# Side-chain replacements in a minibinder against NusB

The starting design is a helical minibinder of 78 residues, modelled against the transcription antitermination protein NusB from Kordiimonadales.

Target sequence: MAQKNKSGGARSAARLAAVQATYQLLMSEEPNAVLTIDEYKKHRLGKEIEGIEFAKADEKLFSDVVEGTWNRAEELNSLIGSSLKDGWSTDRLEKLIHAILLTGAYELSARPDVPTAVIITEYVDVTHAFCERQEASFVNGVLDKIGKTVRS

Starting design: DEEIREALDEVREEFFEAMSDPEERRELGEKFLRLLAELYRRTGDPEIKEQIYNFLRFYLKVTPDPEDRAFLEAFLSQ

Structure prediction before any mutation:
């Protein structure tokens, strides 16, 4: 039987956590993806709420996205930059938007088994939760262009 | 209105820096939501109301914590 209620929430939680980790890496003077991933796992692996079983973030998806995003950041930034208007660089992006685009671009490039619409919807949902409509439309447009470039 | 929008920006940044501390993340999420509600109360802007719904829907999907769910349900009843 498919893991219906835990698998959906667990993957969405992993994607949020991956955006958070990537955001921290972008803000860091000495970024280290392995240490950032390890810090997250320490807080998640050692904690349970007594008497209640909770869905945990998909740790494999989290680790894959954070490590893959950061290891390929130069490539992913080039892909994002190609989707921006002339004269704009990824350096001008607000950090949260940049983190969302990096992680979304990674999944589009590296996880062909996940449908394009699912990936875009997930990262647009993060944007809708924390930003206004125009930021969400921007993320949607950039990820759509990237998806068309790296998937066919 | 500008003061609240600046506070929203600050809380959002703190939220994404709080990856490894679930209690701090919960407190920041509550503060974010309260600031959005105040901004909506002052402006009546339907985009802010939409953002409140988007945040609630998203947070309920990703949080495993029943205390977060209870807080969000109580907020919705206001």
């Amino acid at each position: 039987m498919a893991q219906k209620n835990k698998s959906g929430g667990a993957r969405s939680a992993a994607r949020l956590a991956a955006v958070q980790a990537t955001y921290q890496l972008l803000m860091s003077e000495e970024p280290n993806a392995v240490l950032t991933i390890d810090e997250y796992k320490k807080h998640r692996l050692g904690k349970e709420i007594e008497g209640i079983e909770f869905a945990k973030a998909d740790e494999k998806l989290f680790s894959d996205v954070v490590e893959g995003t950061w290891n390929r950041a130069e490539e992913l930034n080039s892909l994002i930059g190609s989707s921006l208007k002339d004269g704009w660089s990824t350096d001008r992006l607000e950090k949260l938007i940049h983190a969302i685009l990096l992680t979304g671009a990674y999944e589009l490039s590296a996880r062909p088994d996940v449908p394009t619409a699912v990936i875009i919807t997930e990262y647009v949902d993060v944007t809708h939760a924390f930003c206004e409509r125009q930021e969400a439309s921007f993320v949607n447009g950039v990820l759509d262009k990237i998806g068309k470039t790296v998937r066919s | 209105d500008e003061e609240i929008r600046e506070a929203l920006d600050e809380v959002r940044e703190e939220f994404f820096e709080a990856m490894s501390d679930p209690e701090e993340r919960r407190e920041l999420g509550e503060k974010f939501l309260r600031l959005l509600a105040e901004l909506y109360r002052r402006t009546g802007d339907p985009e802010i109301k939409e953002q409140i719904y988007n945040f609630l829907r998203f947070y309920l999907k990703v949080t495993p914590d029943p205390e977060d769910r209870a807080f969000l349900e109580a907020f919705l009843s206001q």

Helices 1 and 3 of the binder form most of the interface. Its R12, F15, F16, F32, F55 and F58 gather around target F130, while its E47, E50 and K61 form salt bridges nearby. All structures and effects on binding here are computed predictions, and none has been measured. Each step makes replacements in the current lead, the best design so far, and is compared with it.

## Step 1: E17->F and V62->M

This pair is predicted to weaken binding greatly. In the lead, binder E17 lies against target Y23, and binder V62 against target S12 and A13. The variant cannot be placed reliably, so its contacts offer no explanation.

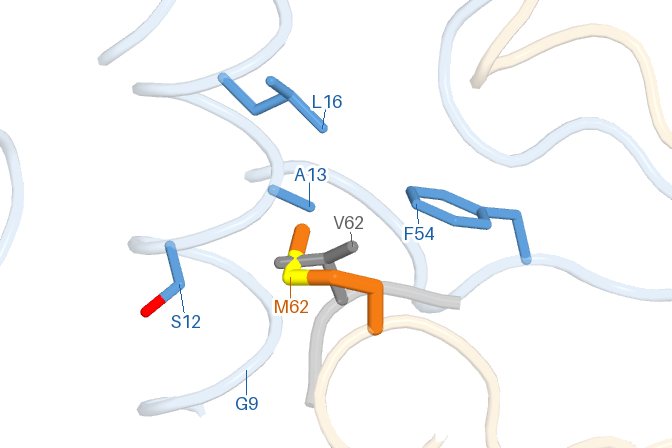
V62->M near target S12 and A13, with the old side chain gray, the new one orange and target residues blue. Throughout, dashed lines are the polar contacts of just the one model drawn; the text follows the consensus of the predictions, so the two can differ.

## Step 2: E13->W and N54->Y

The variant scores below the lead. Binder W13 reaches target Y23, E94 and L96, where glutamate only grazed Y23, and Y54 keeps the contact with target H128. However, backbone hydrogen bonds from binder F16 and E17 to target Q24 disappear, suggesting that the added bulk unsettles helix 1.

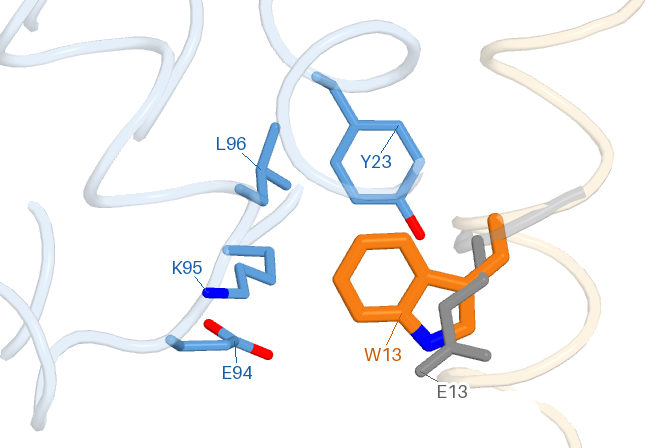
E13->W beside target Y23, E94 and L96.

## Step 3: F32->Q and E50->W

The modelled interaction gets much weaker. In helix 2, binder Q32 gives up the phenylalanine's contact with target F130. W50 rests on target H128 but cannot keep glutamate's salt bridge to R133. Either the lost nonpolar contact or the lost charge pair could be responsible.

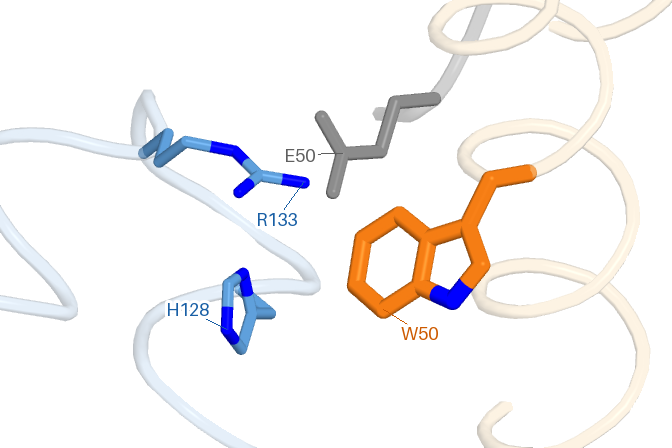
E50->W with target H128 and R133.

## Step 4: F55->R and D65->E

These replacements are expected to reduce affinity sharply, and no dependable pose emerges. Binder F55 had covered target A129 and F130, whereas loop residue D65 had no stable partner. Putting a charge into that nonpolar patch is the likelier cause.

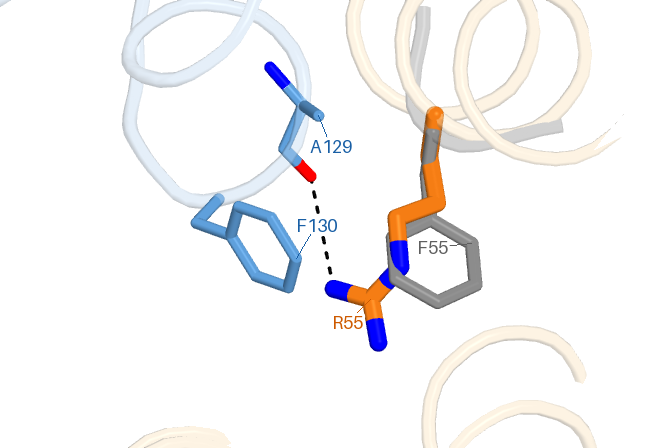
F55->R beside target A129 and F130.

## Step 5: E13->L and F16->L

By the score, this design is far inferior. Binder L13 gains packing against target Y23. At position 16, leucine retains target Q20, Y23 and L96 but loses L16, V19 and F130. It is hydrophobic, but apparently too small to span the site the ring fills.

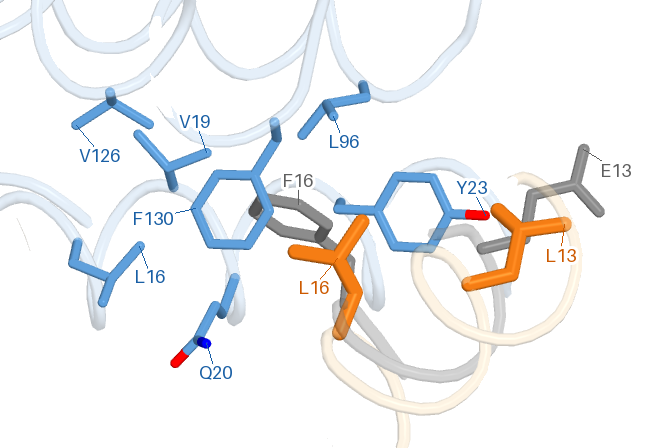
F16->L and E13->L with target L16, V19, Q20, Y23, L96 and F130.

## Step 6: E13->L and F58->L

Binding is predicted to weaken. This time binder L13 only brushes target Y23. L58, in helix 3, holds target V126 and A129 but no longer reaches L16, D125 or F130, so this site also seems to suit a broad ring.

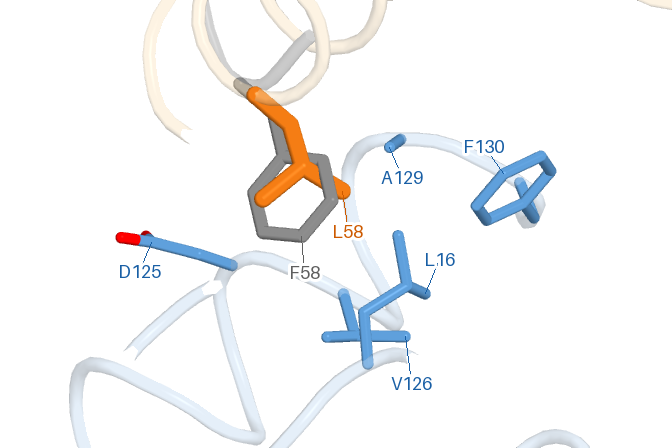
F58->L with target L16, D125, V126, A129 and F130.

## Step 7: V62->A and P66->Y

The pair scores below the current lead. Binder A62 keeps target S12 but loses A13, and binder F58 slips off target F130. Position 66 has no lasting target contact with either residue. Thinner packing at the end of helix 3 may explain the drop.

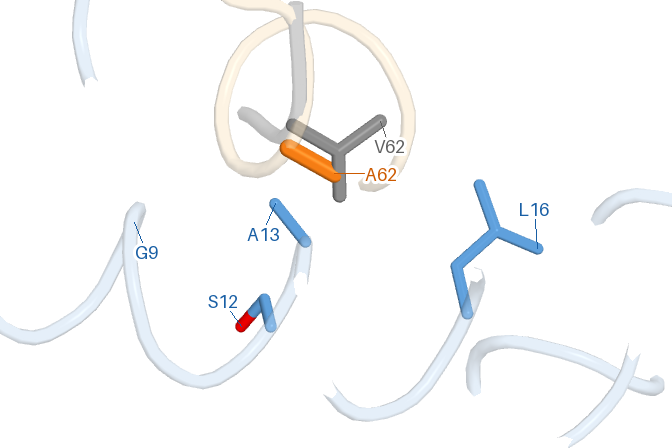
V62->A near target S12 and A13.

## Step 8: F16->L and K61->R

A large reduction in affinity is expected. Leucine at binder position 16 touches target L96 and F130 but loses L16, V19 and Y23. Binder R61 keeps the salt bridge to target D125 while dropping the one lysine made to E122. Preserving side-chain class does not preserve the contacts.

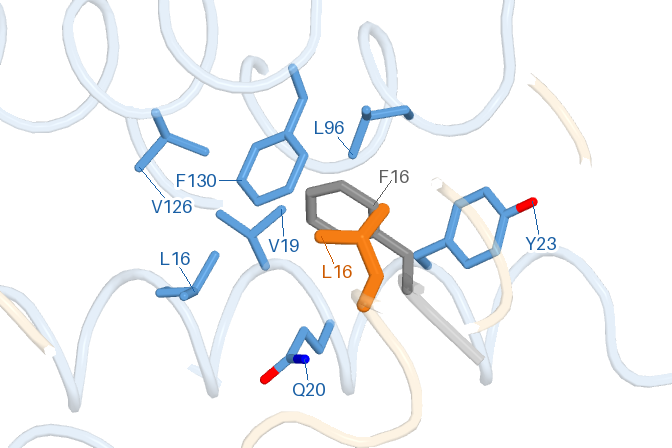
F16->L among target L16, V19, Y23, L96 and F130.

## Step 9: R12->Y and F15->Y

This variant scores far below the lead and has no trustworthy pose. Binder R12 had hydrogen-bonded to the backbone of target F130, and F15 had packed against that residue. Losing arginine's reach or burying a hydroxyl could be costly, but the two cannot be separated here.

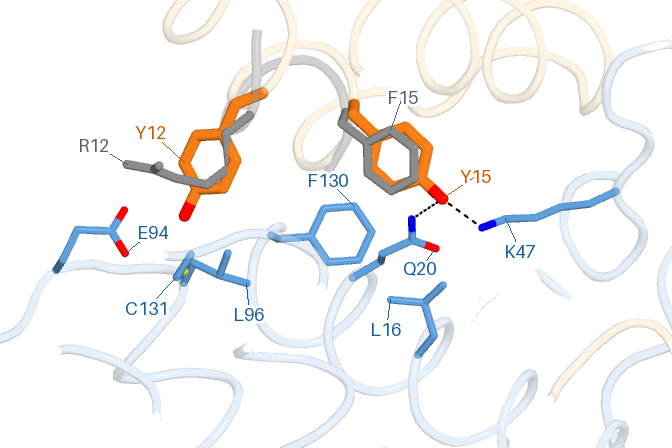
R12->Y and F15->Y around target Q20, L96 and F130.

## Step 10: F16->I and S20->N

The modelled interaction weakens greatly. Binder N20, in the loop after helix 1, gains a hydrogen bond to target E39 and packs against H43. I16, however, loses target L16, V19 and F130. The peripheral gain apparently cannot offset poorer packing at the center.

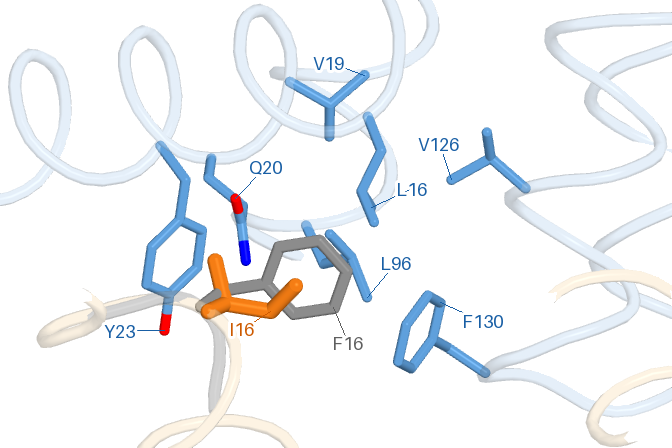
F16->I with target L16, V19, Q20, Y23 and F130.

## Step 11: N54->T and D65->N

The result is inferior by the score. Binder T54 stays on target H128 and adds a hydrogen bond, while N65 just skims target I52 and E53. Binder F58 loses target F130, though the contacts do not clearly explain the decline.

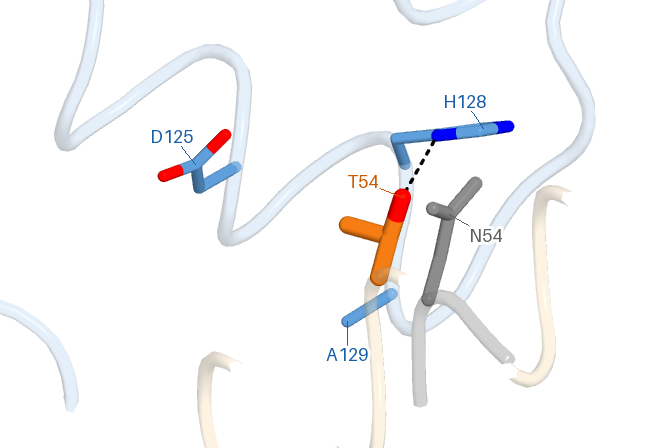
N54->T beside target D125, H128 and A129.

## Step 12: R12->Y and P66->I

These changes are predicted to weaken binding severely, again leaving the pose uncertain. Binder P66 had no stable target contact, while R12 lay across target L96 and F130. Both variants carrying Y12 behave alike, which casts suspicion on it without isolating it.

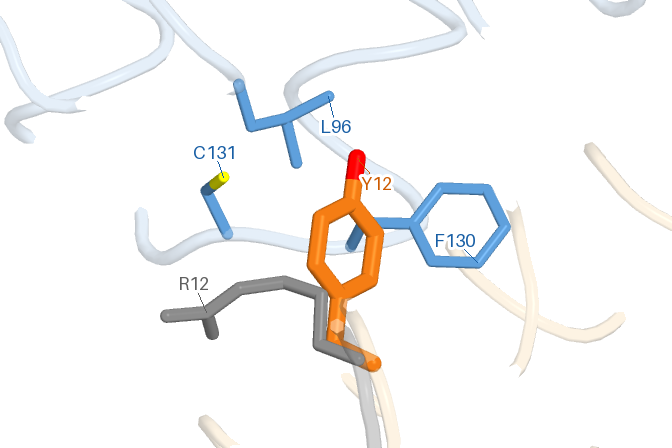
R12->Y near target L96, F130 and C131, with the variant laid onto the earlier design's pose.

## Step 13: F15->Y and F58->I

Affinity is expected to fall. Binder Y15 still meets target F130 but loses the backbone hydrogen bond to Q20. I58 retains only target A129, and binder K61 loses its salt bridge to target D125, which binder R57 picks up. Like leucine, isoleucine seems to underfill position 58.

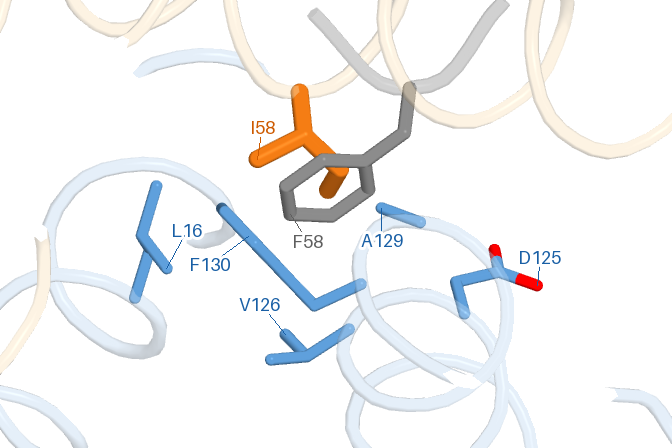
F58->I with target L16, D125, V126, A129 and F130.

## Step 14: F15->P and R25->K

The design scores far lower, with no reliable placement on the target. Proline removes binder F15's ring from target F130 and probably distorts helix 1. Binder R25 had sat near target R44, and lysine keeps the same potentially repulsive charge.

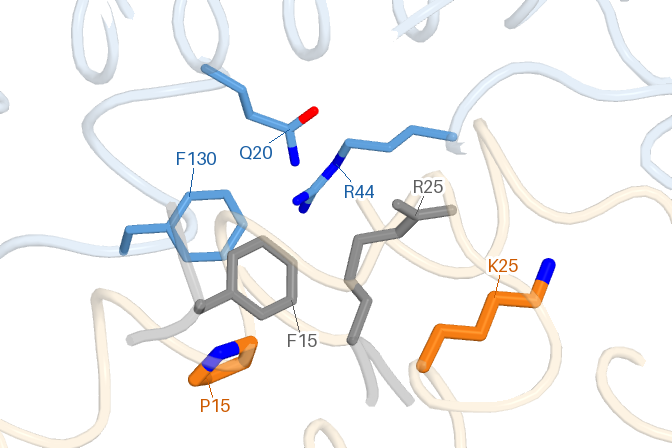
F15->P and R25->K with target Q20, R44 and F130.

## Step 15: F32->A and V62->L

The modelled interaction gets weaker. Binder A32 loses target F130, while L62 keeps valine's partners, S12 and A13. The pose shifts, and binder F15 and F16 lose their backbone hydrogen bonds to target Q20 and Q24. F32 may help brace the aromatic cluster.

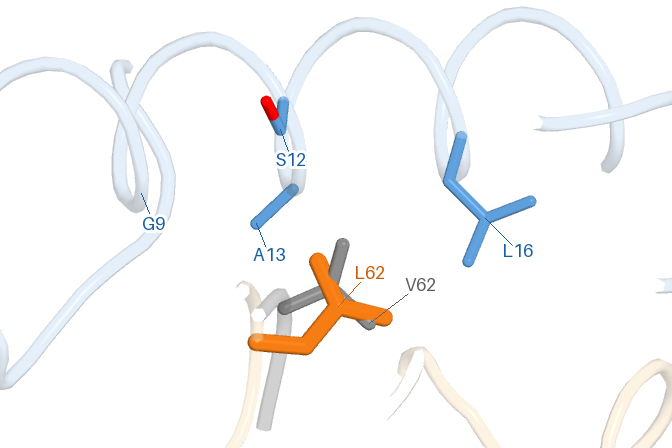
V62->L near target S12, A13 and L16.

## Step 16: E13->N and Q51->R

This pair is predicted to strengthen binding and becomes the current lead. Binder Q51 only grazed target H128 through E132, whereas R51 forms a salt bridge with E132. N13 makes little contact, but neighboring R12 trades its hydrogen bond to the target F130 backbone for a salt bridge with E94. Removing the negative charge at position 13 may free R12 to do so. Either replacement could contribute.

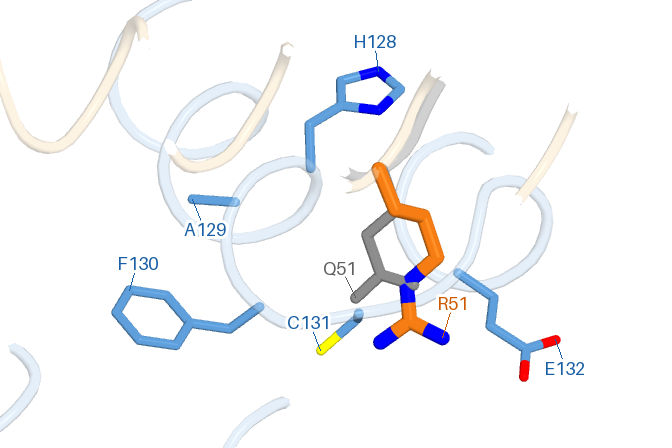
Q51->R with target H128, F130 and E132.

## Step 17: S20->D and P64->S

The variant scores above the current lead and replaces it, carrying N13 and R51 forward. In the outgoing lead, binder S20 touched target Y40 and H43. D20 packs against target A17, Y40 and F54 and forms a salt bridge with R44. Binder S64 exchanges proline's contact with target F54 for packing on A55 and a hydrogen bond to the K56 backbone.

Binder A18 and M19 also gain backbone hydrogen bonds to target Q20, and N13 bonds to target Y23. Both loops appear better anchored, though neither replacement is tested alone.

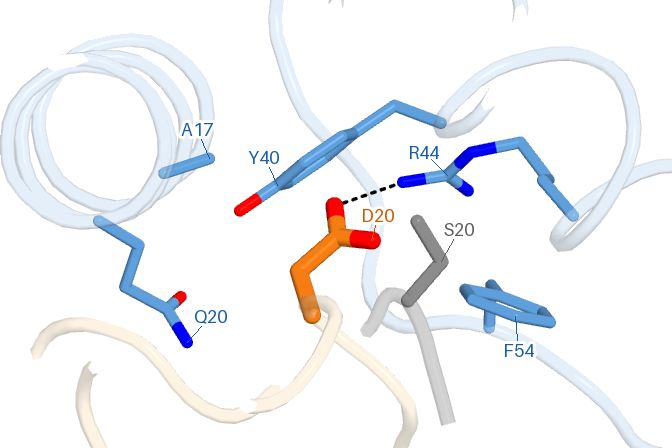
S20->D with target A17, Y40, R44 and F54, the old binder laid onto the new pose.

## Step 18: F16->I and E17->L

A steep loss of affinity is expected. Binder I16 no longer reaches target L16 or V19, while L17 gains packing on target Y23 and Q24. The pose moves, and binder F15 and A18 lose their backbone hydrogen bonds to target Q20. The new nonpolar contacts apparently cannot make up for the missing ring.

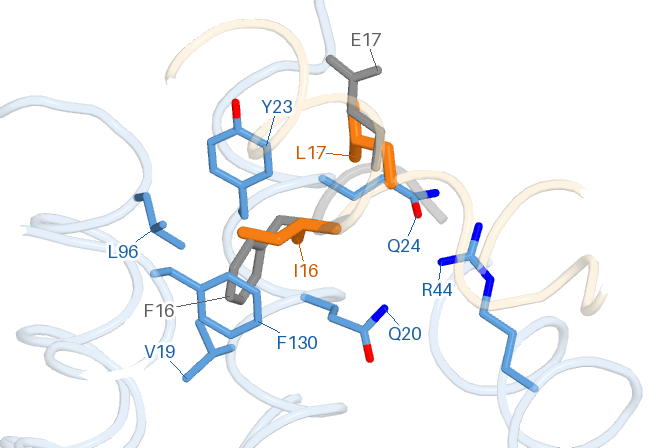
F16->I and E17->L with target V19, Q20, Y23, Q24 and F130.

## Step 19: F16->I and Y53->E

This design is far inferior by the score. Binder position 53 has no persistent target contact before or after. I16 again loses target L16 and V19, and binder F15 loses target L16 and Q20. Every variant lacking F16 fares much worse, making it the probable cause.

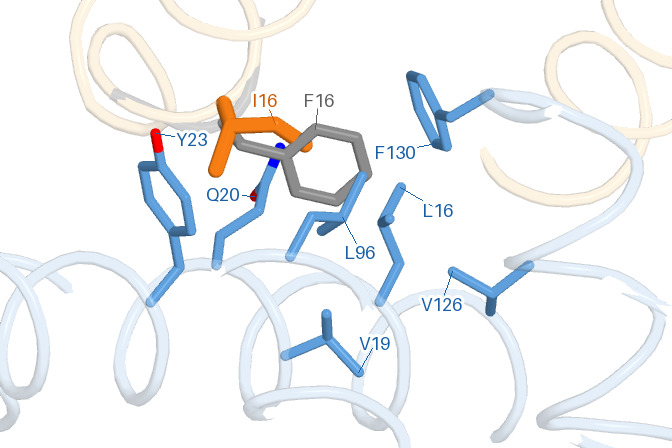
F16->I among target L16, V19, Q20, Y23, L96 and F130.

## The final design

The best design comes from step 17 and carries E13->N, S20->D, Q51->R and P64->S. It scores far above the start, and its interface is predicted with confidence.

Final sequence: DEEIREALDEVRNEFFEAMDDPEERRELGEKFLRLLAELYRRTGDPEIKERIYNFLRFYLKVTSDPEDRAFLEAFLSQ

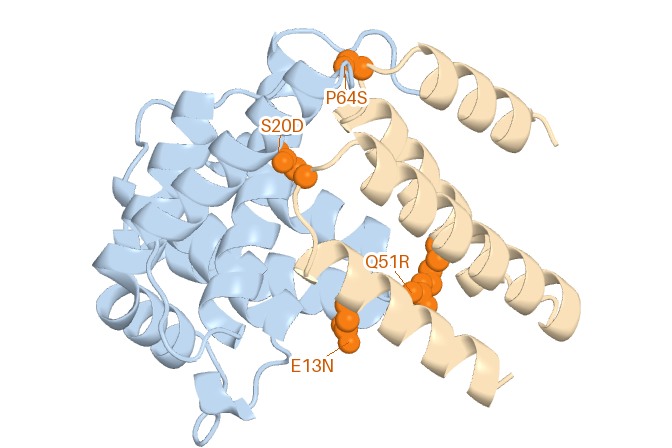
The final complex, with the target pale blue, the binder pale orange and side chains that differ from the start as orange spheres.

## What the predictions favor against NusB

Because replacements come in pairs, individual preferences are inferred. The predictions favor an aromatic core against target L16, V19, Y23, L96, V126, A129 and F130. Phenylalanine at binder position 16 has the strongest support, followed by position 58, with F15, F32 and F55 completing the cluster. V62 suits the small target residues S12 and A13.

Around this core, they favor complementary charges: binder R12 and R51 facing target E94 and E132, K61 facing E122 and D125, E50 facing R133, and D20 facing R44. Small polar residues fit binder positions 13 and 64, and the backbone from F15 to M19 should stay within hydrogen-bonding reach of target Q20 and Q24.

The predictions argue against shrinking the core rings to leucine or isoleucine, putting charge or proline into the cluster, and replacing R12 with tyrosine. Added hydrophobic bulk at the rim brings no predicted benefit in the pairs tried.